Side-chain changes in a nanobody modelled against a Microtetraspora PadR family regulator

A tryptophan on a β-strand marks the site on this target, a PadR family transcriptional regulator from Microtetraspora. Beside it lie a strand arginine and a helix bearing further arginines, a glutamate and a tyrosine. The binder is a 118-residue nanobody. All structures and outcomes here are predictions, with no measured affinities behind them.

Target: MWEPKNLLSPCLLLLLGERPDHGYELVRRLRPLGIVDGDTSTVYRTLRSLERHGCLCSDWAPSGTGPARRVYRITAKGQAELLSWLGTLEETRRRLDYYMRRLAPLIENRRSHPDGV

Starting nanobody: QVKLEESGGGLVQAGGSLRLSCAASGRTSILDMMGWFRQTPGKERELVAAINWETGATHYADSVKGRFTISRDNAKSTVYLQMNSLKPEDTAVYYCAADDSEKDKIYWGPGTQVTVSS

The predicted pose of the binder on its target:
């Protein structure tokens, strides 16, 4: 079953594949994807988990250009993991397509025979 | 929510050694990365060394590689900085820092002075 929390890891890998970034900005970038709204602790725990598994790395930003910030970067292992999510997402899309095809006749029958469905 | 306290600073002659300690207390289970920054008057804090709590990975500024070693004691929630072959340019206030694993926040210690005389 698709759930928003199951997509957090592939979404973080996607965003970091686009560019390295710090956690506050990643939270902001996640909002248009509909994954996180308000609760940020799960984002930081997921970043830590991805780094523990070798899919991300991080360092504090160099001094002299502003306040210290932790910056995350995708690794080669993380890029491979992101690509493996492509297969999972395509299978989910195929299952939804199958569902929608089977739903369509039920809606069509309702329109043709509204009281008799 | 997390409190950091440095110790071990002081005056030392060039070529000497010091060991800094930073003890974390409070909700230490949320700590993710810990390390040391240093600051001289009129300049911004610069990273000296860091250690990732989960992976054990370490990072060092180029100016201290080979001379400083960061380590941690998991049981005591404590980070150490062994500073060898000290130079006058290492003179600074050294701040312990710790990253929060659950929000975008860095905790800072009050700092400890290290002075290296020539």
């Amino acid at each position: 079953m698709w759930e928003p929390k199951n997509l957090l890891s592939p979404c973080l890998l996607l965003l970091l594949g686009e560019r390295p970034d710090h956690g506050y900005e990643l939270v902001r970038r996640l909002r248009p994807l509909g994954i996180v709204d308000g609760d940020t602790s799960t984002v930081y725990r997921t970043l830590r988990s991805l780094e523990r598994h070798g899919c991300l790395c991080s360092d504090w930003a160099p001094s002299g250009t502003g306040p210290a910030r932790r910056v995350y970067r995708i690794t080669a292992k993380g890029q491979a993991e992101l690509l493996s999510w492509l297969g999972t997402l395509e299978e989910t899309r195929r299952r939804l397509d199958y569902y929608m095809r089977r739903l369509a006749p039920l809606i069509e029958n309702r329109r043709s025979h509204p009281d008799g469905v | 929510q997390v409190k950091l306290e440095e110790s071990g600073g002081g005056l030392v002659q060039a070529g000497g050694s010091l060991r800094l300690s930073c003890a974390a207390s409070g909700r230490t289970s949320i700590l993710d990365m810990m390390g040391w920054f240093r600051q001289t008057p009129g300049k911004e804090r610069e990273l000296v060394a860091a250690i990732n709590w989960e992976t054990g990975a370490t990072h060092y500024a180029d100016s201290v590689k080979g001379r400083f070693t960061i380590s941690r004691d998991n049981a005591k929630s404590t980070v150490y900085l062994q500073m060898n072959s000290l130079k006058p340019e290492d003179t600074a206030v050294y701040y312990c820092a710790a990253d929060d694993s659950e929000k975008d926040k860095i905790y800072w210690g009050p700092g400890t002075q290290v002075t290296v005389s020539s």

Numbering is sequential along each chain, without an antibody scheme. Every change is in the nanobody, and each variant is compared with the reference, the best design up to that point.

Met33→Leu alters a CDR1 residue that lies against target Trp60 and Arg70. The change is predicted to be neutral and is not kept. Leucine retains both contacts and reaches target Asp59, suggesting that another flexible hydrophobic chain can fill this space.

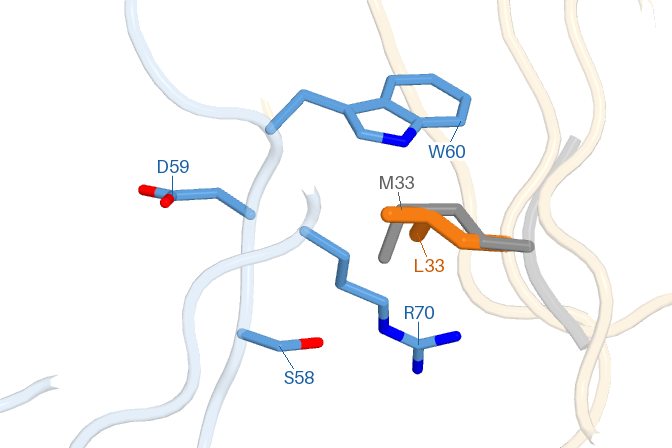
Met33→Leu near target Ser58, Asp59, Trp60 and Arg70, with the old side chain gray, the new one orange and target residues blue. Throughout, dashed lines are the polar contacts of just the one model drawn; the description keeps to bonds found in a majority of the models.

Glu54→Asp/Asp100→Asn/Ser101→Ala spans CDR2 and CDR3. Glu54 rests on target Arg48 and forms a salt bridge with Arg52, Asp100 has no steady partner, and Ser101 packs against and hydrogen-bonds to Arg48. The variant outperforms in silico and becomes the reference. Asp54 pairs with both arginines, Asn100 remains free, and Ala101 keeps the packing without the hydrogen bond. The double salt bridge may help, but no change is isolated.

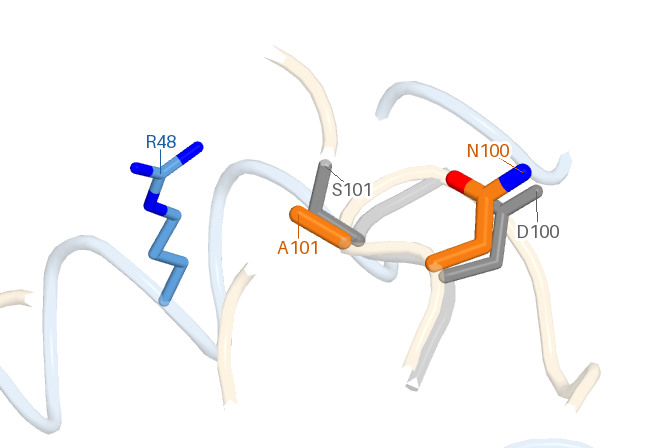
Ser101→Ala and Asp100→Asn, shown with target Arg48.

Asp99→Gly removes a CDR3 side chain that packs against target Trp60, hydrogen-bonds to it and pairs with Arg70. The modelled interface deteriorates. Glycine only grazes Trp60, and the lost polar contacts or a looser loop could account for the result.

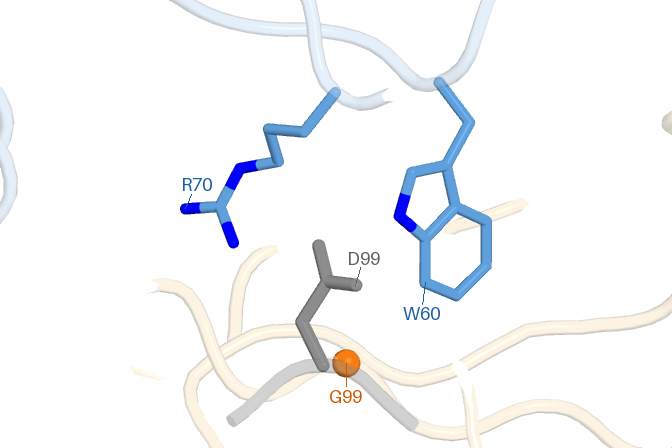
Asp99→Gly with target Trp60 and Arg70.

Gly35→Arg/Thr55→Ile/Ala101→Leu enlarges a residue in each CDR. Gly35 skims target Trp60, Thr55 lightly touches Glu51 and Arg52, and Ala101 sits against Arg48. The combination is computed to be strongly unfavorable, and no reliable pose emerges. Crowding is plausible, particularly from an arginine beside Trp60, though any of the three could be responsible.

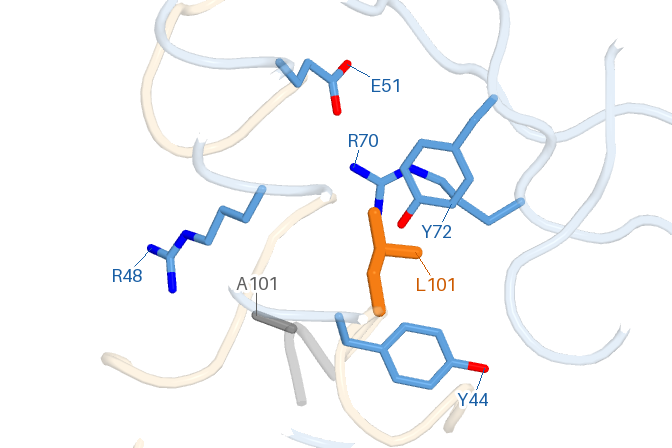
Ala101→Leu, overlaid on the reference pose, with target Tyr44, Arg48, Glu51, Arg70 and Tyr72.

Asp99→Ser puts a small hydroxyl side chain where the carboxylate meets target Trp60 and Arg70. This is predicted to be neutral, and the reference stands. Serine loses the salt bridge but keeps the hydrogen bond to Trp60, while nanobody Asp54 and Ile106 gain packing on Arg48 and Trp60, respectively. Set beside glycine, this suggests that the hydrogen bond matters more than the charge.

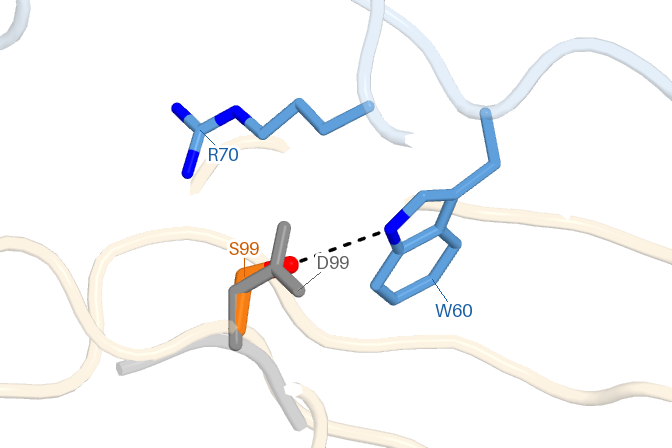
Asp99→Ser with target Trp60 and Arg70.

Met34→Val affects a CDR1 residue in only marginal contact with target Trp60. The variant underperforms in silico. Valine touches Trp60 just as lightly, so the contacts offer no explanation. This position usually faces the nanobody core, where a shorter chain might support the loop less well.

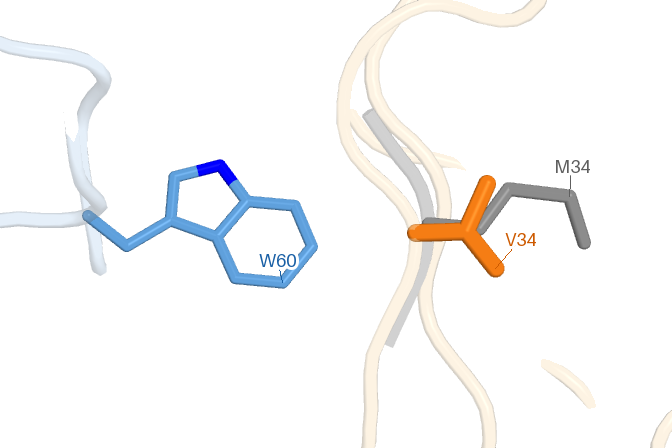
Met34→Val with target Trp60.

Asp32→Lys reverses a CDR1 charge that pairs with target Arg70, lies against Arg48 and sits near the like-charged Glu51. The change is predicted to be strongly deleterious, leaving no dependable pose. Repulsion from two arginines probably outweighs any attraction to Glu51.

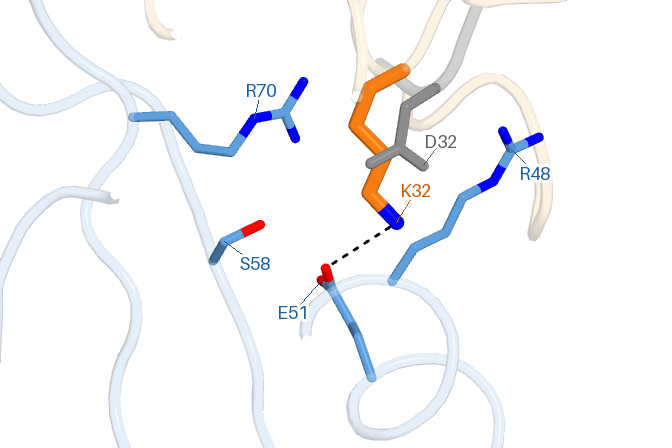
Asp32→Lys with target Arg48, Glu51, Ser58 and Arg70.

Asn52→Tyr/Asp99→Tyr/Glu102→Asp involves the CDR2 hydrogen bond from Asn52 to target Glu51, the contacts of Asp99 with Trp60 and Arg70, and the faint contacts of CDR3 Glu102 with Thr40, Ser41, Tyr44 and Arg45. The modelled interface deteriorates sharply, and the nanobody cannot be placed with confidence. Two aromatic rings may fit poorly where short polar groups sat, but their effects cannot be separated.

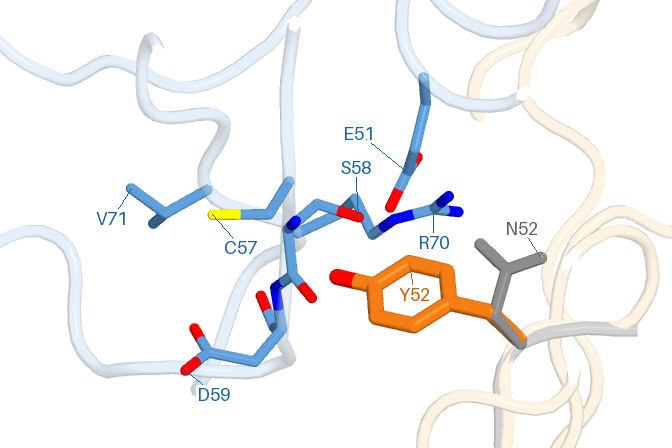
Asn52→Tyr, overlaid on the reference pose, with target Glu51, Cys57, Ser58, Asp59, Arg70 and Val71.

Leu31→Tyr/Asp32→Glu/Asp99→Glu enlarges a CDR1 residue that brushes target Arg48 and lengthens both aspartates paired with Arg70. The variant underperforms badly in silico and yields no credible pose. Since the charges are preserved, side-chain length or the tyrosine's bulk is the likelier cause.

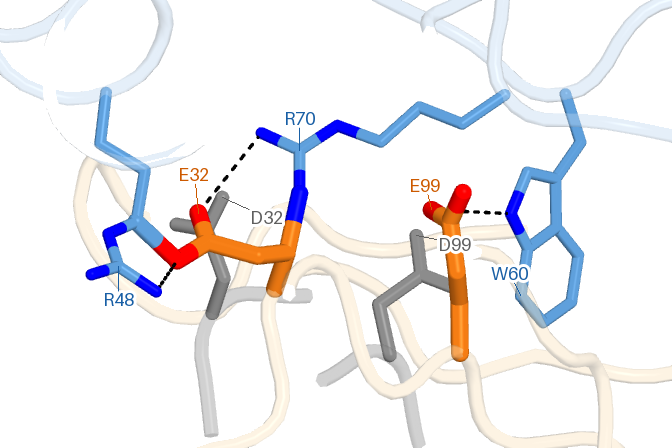
Asp32→Glu and Asp99→Glu with target Arg48, Trp60 and Arg70.

Asn52→Gly deletes the amide that hydrogen-bonds to target Glu51. It is computed to be unfavorable, and the pose becomes uncertain. Glycine adds no bulk, which points to the missing hydrogen bond or to greater flexibility in CDR2.

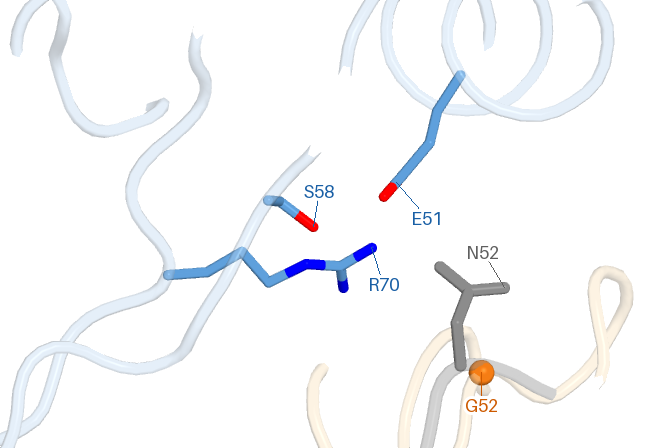
Asn52→Gly with target Glu51, Ser58 and Arg70.

Met33→Ile replaces the chain that, in this reference, covers target Asp59, Trp60 and Arg70. The prediction is strongly deleterious, with no trustworthy pose. Because leucine alone is tolerated, shape seems to be the issue: isoleucine branches next to the backbone, where room may be scarce.

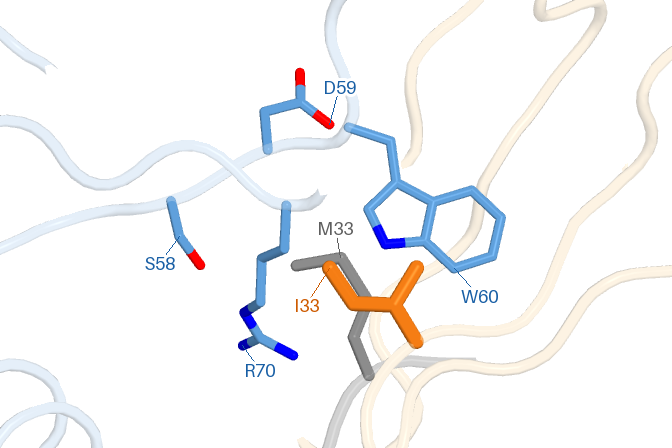
Met33→Ile with target Ser58, Asp59, Trp60 and Arg70.

Trp53→Leu shrinks a CDR2 residue with no lasting target contact. The change is predicted to be beneficial and enters the reference. Leucine has no steady partner either, so the contacts leave the gain unexplained. An indirect effect on neighboring Asn52 and Asp54 is conceivable.

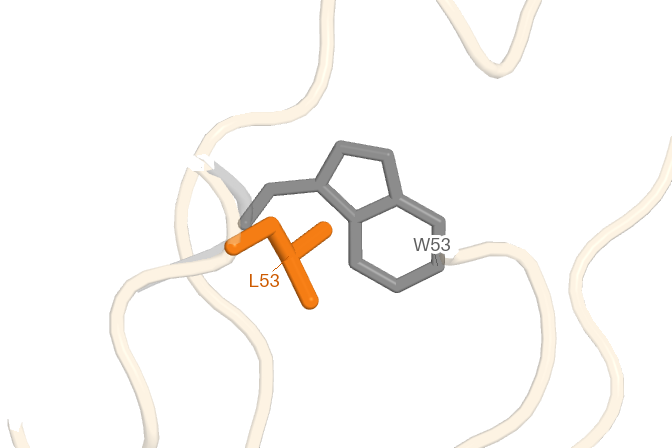
Trp53→Leu, with no target residue close enough to be drawn.

Asp99→Ser is now made in the Leu53 background, where the aspartate still engages target Trp60 and Arg70. It is computed to be neutral and is not adopted. Serine again preserves the hydrogen bond to Trp60, supporting the inference that this salt bridge is dispensable.

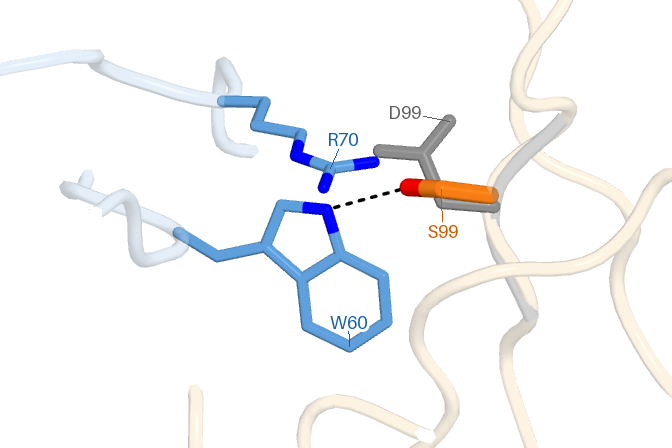
Asp99→Ser in the Leu53 background, with target Trp60 and Arg70.

Ala97→Met/Lys103→Asn/Asp104→Met falls within CDR3, where Ala97 lies against target Trp60, Lys103 has no steady partner and Asp104 rests on Tyr44. The set is computed to be highly unfavorable, and no pose is well defined. Methionine at 97 could crowd the tryptophan, although the other changes may equally disturb the loop.

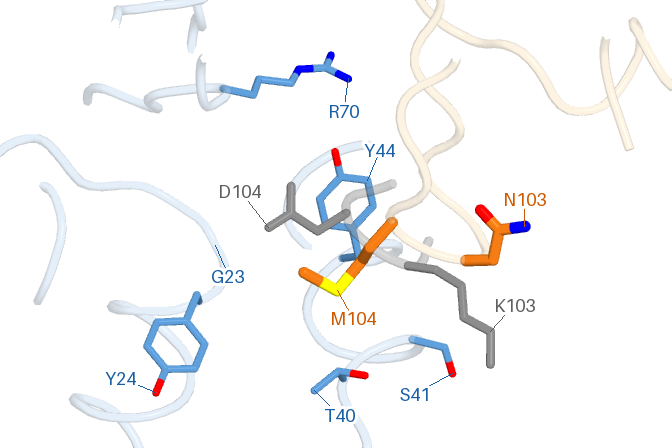
Asp104→Met and Lys103→Asn with target Gly23, Tyr24, Thr40, Ser41, Tyr44 and Arg70.

Met33→Leu/Asp54→Glu/Asp99→Ser alters the packing of Met33 on target Asp59, Trp60 and Arg70, the salt bridges of Asp54 to Arg48 and Arg52, and the bonds of Asp99 to Trp60 and Arg70. The modelled interface deteriorates greatly. Leu33 keeps its contacts and Glu54 both salt bridges, while Ser99 still touches Trp60 but hydrogen-bonds to Arg70 instead. That switch or the longer acid may be costly, and changes that are neutral singly need not stay so in combination.

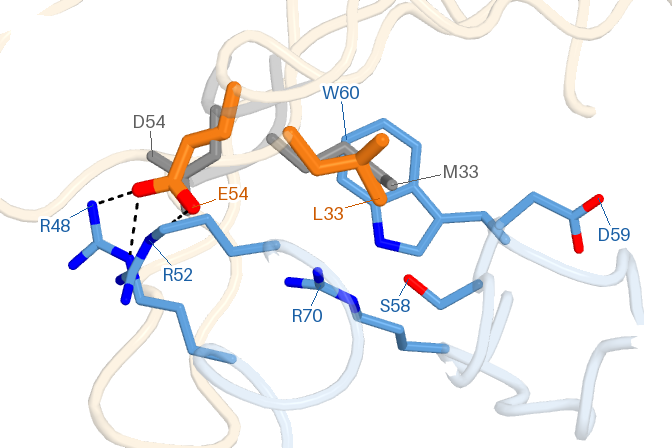
Met33→Leu and Asp54→Glu with target Arg48, Arg52, Ser58, Asp59, Trp60 and Arg70.

Ala50→Phe enlarges a CDR2 residue lying against target Trp60. The predicted effect is neutral, so alanine stays. The ring touches Trp60 and Asp59, and nanobody Ile106 gains contact with target Ala68, but Met33 loses its contact with Asp59. The added bulk appears mainly to redistribute packing.

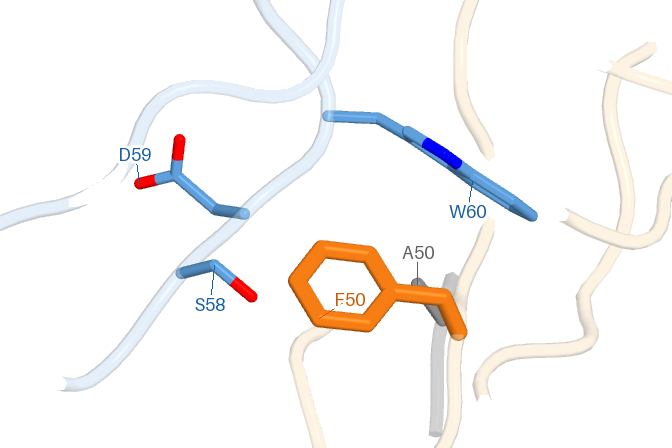
Ala50→Phe with target Ser58, Asp59 and Trp60.

Ile106→Thr makes a CDR3 residue that grazes target Trp60 and Ala68 smaller and more polar. The modelled interface improves, and the change is carried forward. Threonine has no steady target contact, while nanobody Asp54 gains packing against Arg48. A small shift in seating may be involved, but the contacts do not settle the cause.

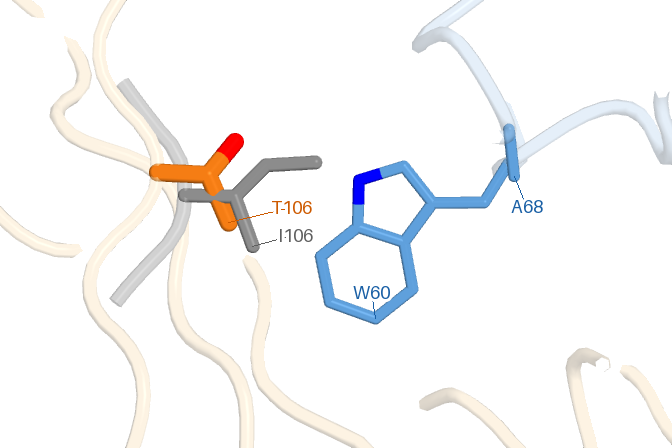
Ile106→Thr with target Trp60 and Ala68.

Ser29→Ala/Asp99→Tyr/Ala101→Tyr changes CDR1 Ser29, which makes a backbone hydrogen bond with target Arg48, along with Asp99 at Trp60 and Arg70 and Ala101 at Arg48. The variant underperforms by a wide margin in silico. Tyr101 spreads over target Tyr44, Arg45 and Arg48, hydrogen-bonding to the last, and nanobody Asp104 and Thr106 gain hydrogen bonds to the Tyr24 backbone and Trp60, respectively. However, Tyr99 only packs against Trp60 and Arg70, and positions 29 and 31 lose their backbone bonds to Arg48. The new contacts apparently fail to repay those lost.

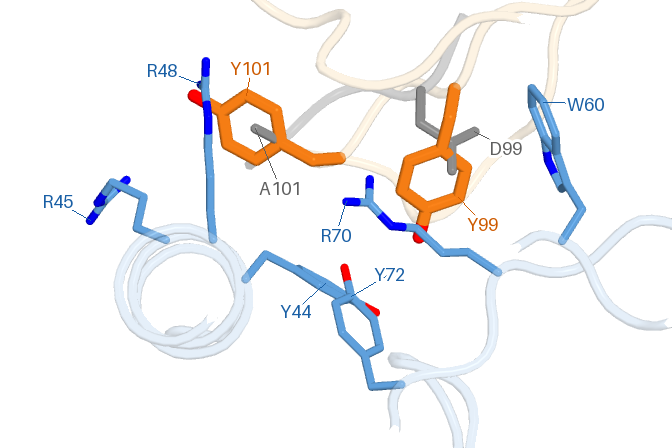
Ala101→Tyr and Asp99→Tyr with target Tyr44, Arg45, Arg48, Trp60, Arg70 and Tyr72.

Asn52→Leu exchanges the amide bonded to target Glu51 for a hydrocarbon of similar size. It is predicted to be severely deleterious, and no convincing pose is found. Together with the glycine result, this suggests a need for the hydrogen bond, and leucine may also leave the glutamate buried without a partner.

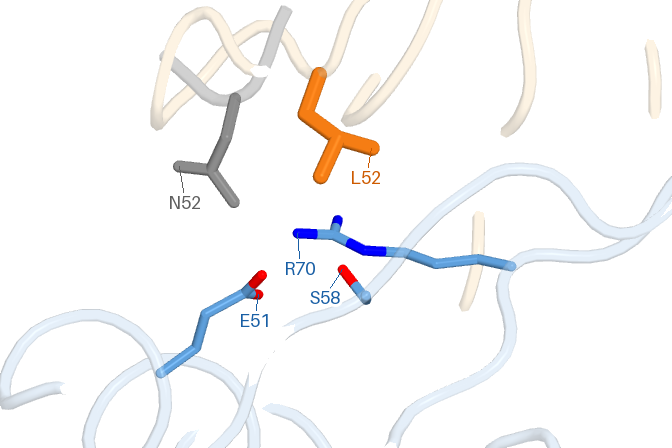
Asn52→Leu with target Glu51, Ser58 and Arg70.

The best design carries Trp53→Leu/Glu54→Asp/Asp100→Asn/Ser101→Ala/Ile106→Thr. It far outperforms the starting nanobody in silico, although its interface is modelled with only moderate confidence.

Final nanobody: QVKLEESGGGLVQAGGSLRLSCAASGRTSILDMMGWFRQTPGKERELVAAINLDTGATHYADSVKGRFTISRDNAKSTVYLQMNSLKPEDTAVYYCAADNAEKDKTYWGPGTQVTVSS

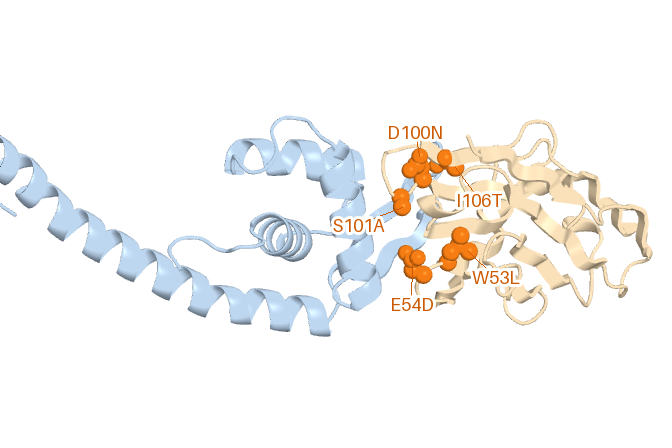
The final complex, with the target pale blue, the nanobody pale orange and side chains that differ from the start as orange spheres.

The predictions favor a hydrophobic cradle for target Trp60, formed by nanobody Met33, Ala50, Ala97 and framework Phe37 and Leu47. Position 33 accepts methionine or leucine, and phenylalanine at 50 brings no gain. Position 99 appears to need a small polar group, aspartate or serine, that can hydrogen-bond to the tryptophan. The favored partners for the target's charges are also short: Asp32 for Arg70, Asn52 for Glu51, and Asp54 for Arg48 and Arg52, though the evidence at 54 comes only from combined changes. Nanobody Ala101 and the CDR1 backbone also meet Arg48. At the margins, the models prefer leucine at 53, threonine at 106 and the original methionine at 34. They disfavor positive charge at 32, isoleucine at 33, loss of the amide at 52 and glycine at 99, as well as combinations that place bulky side chains close to Trp60 and Arg48.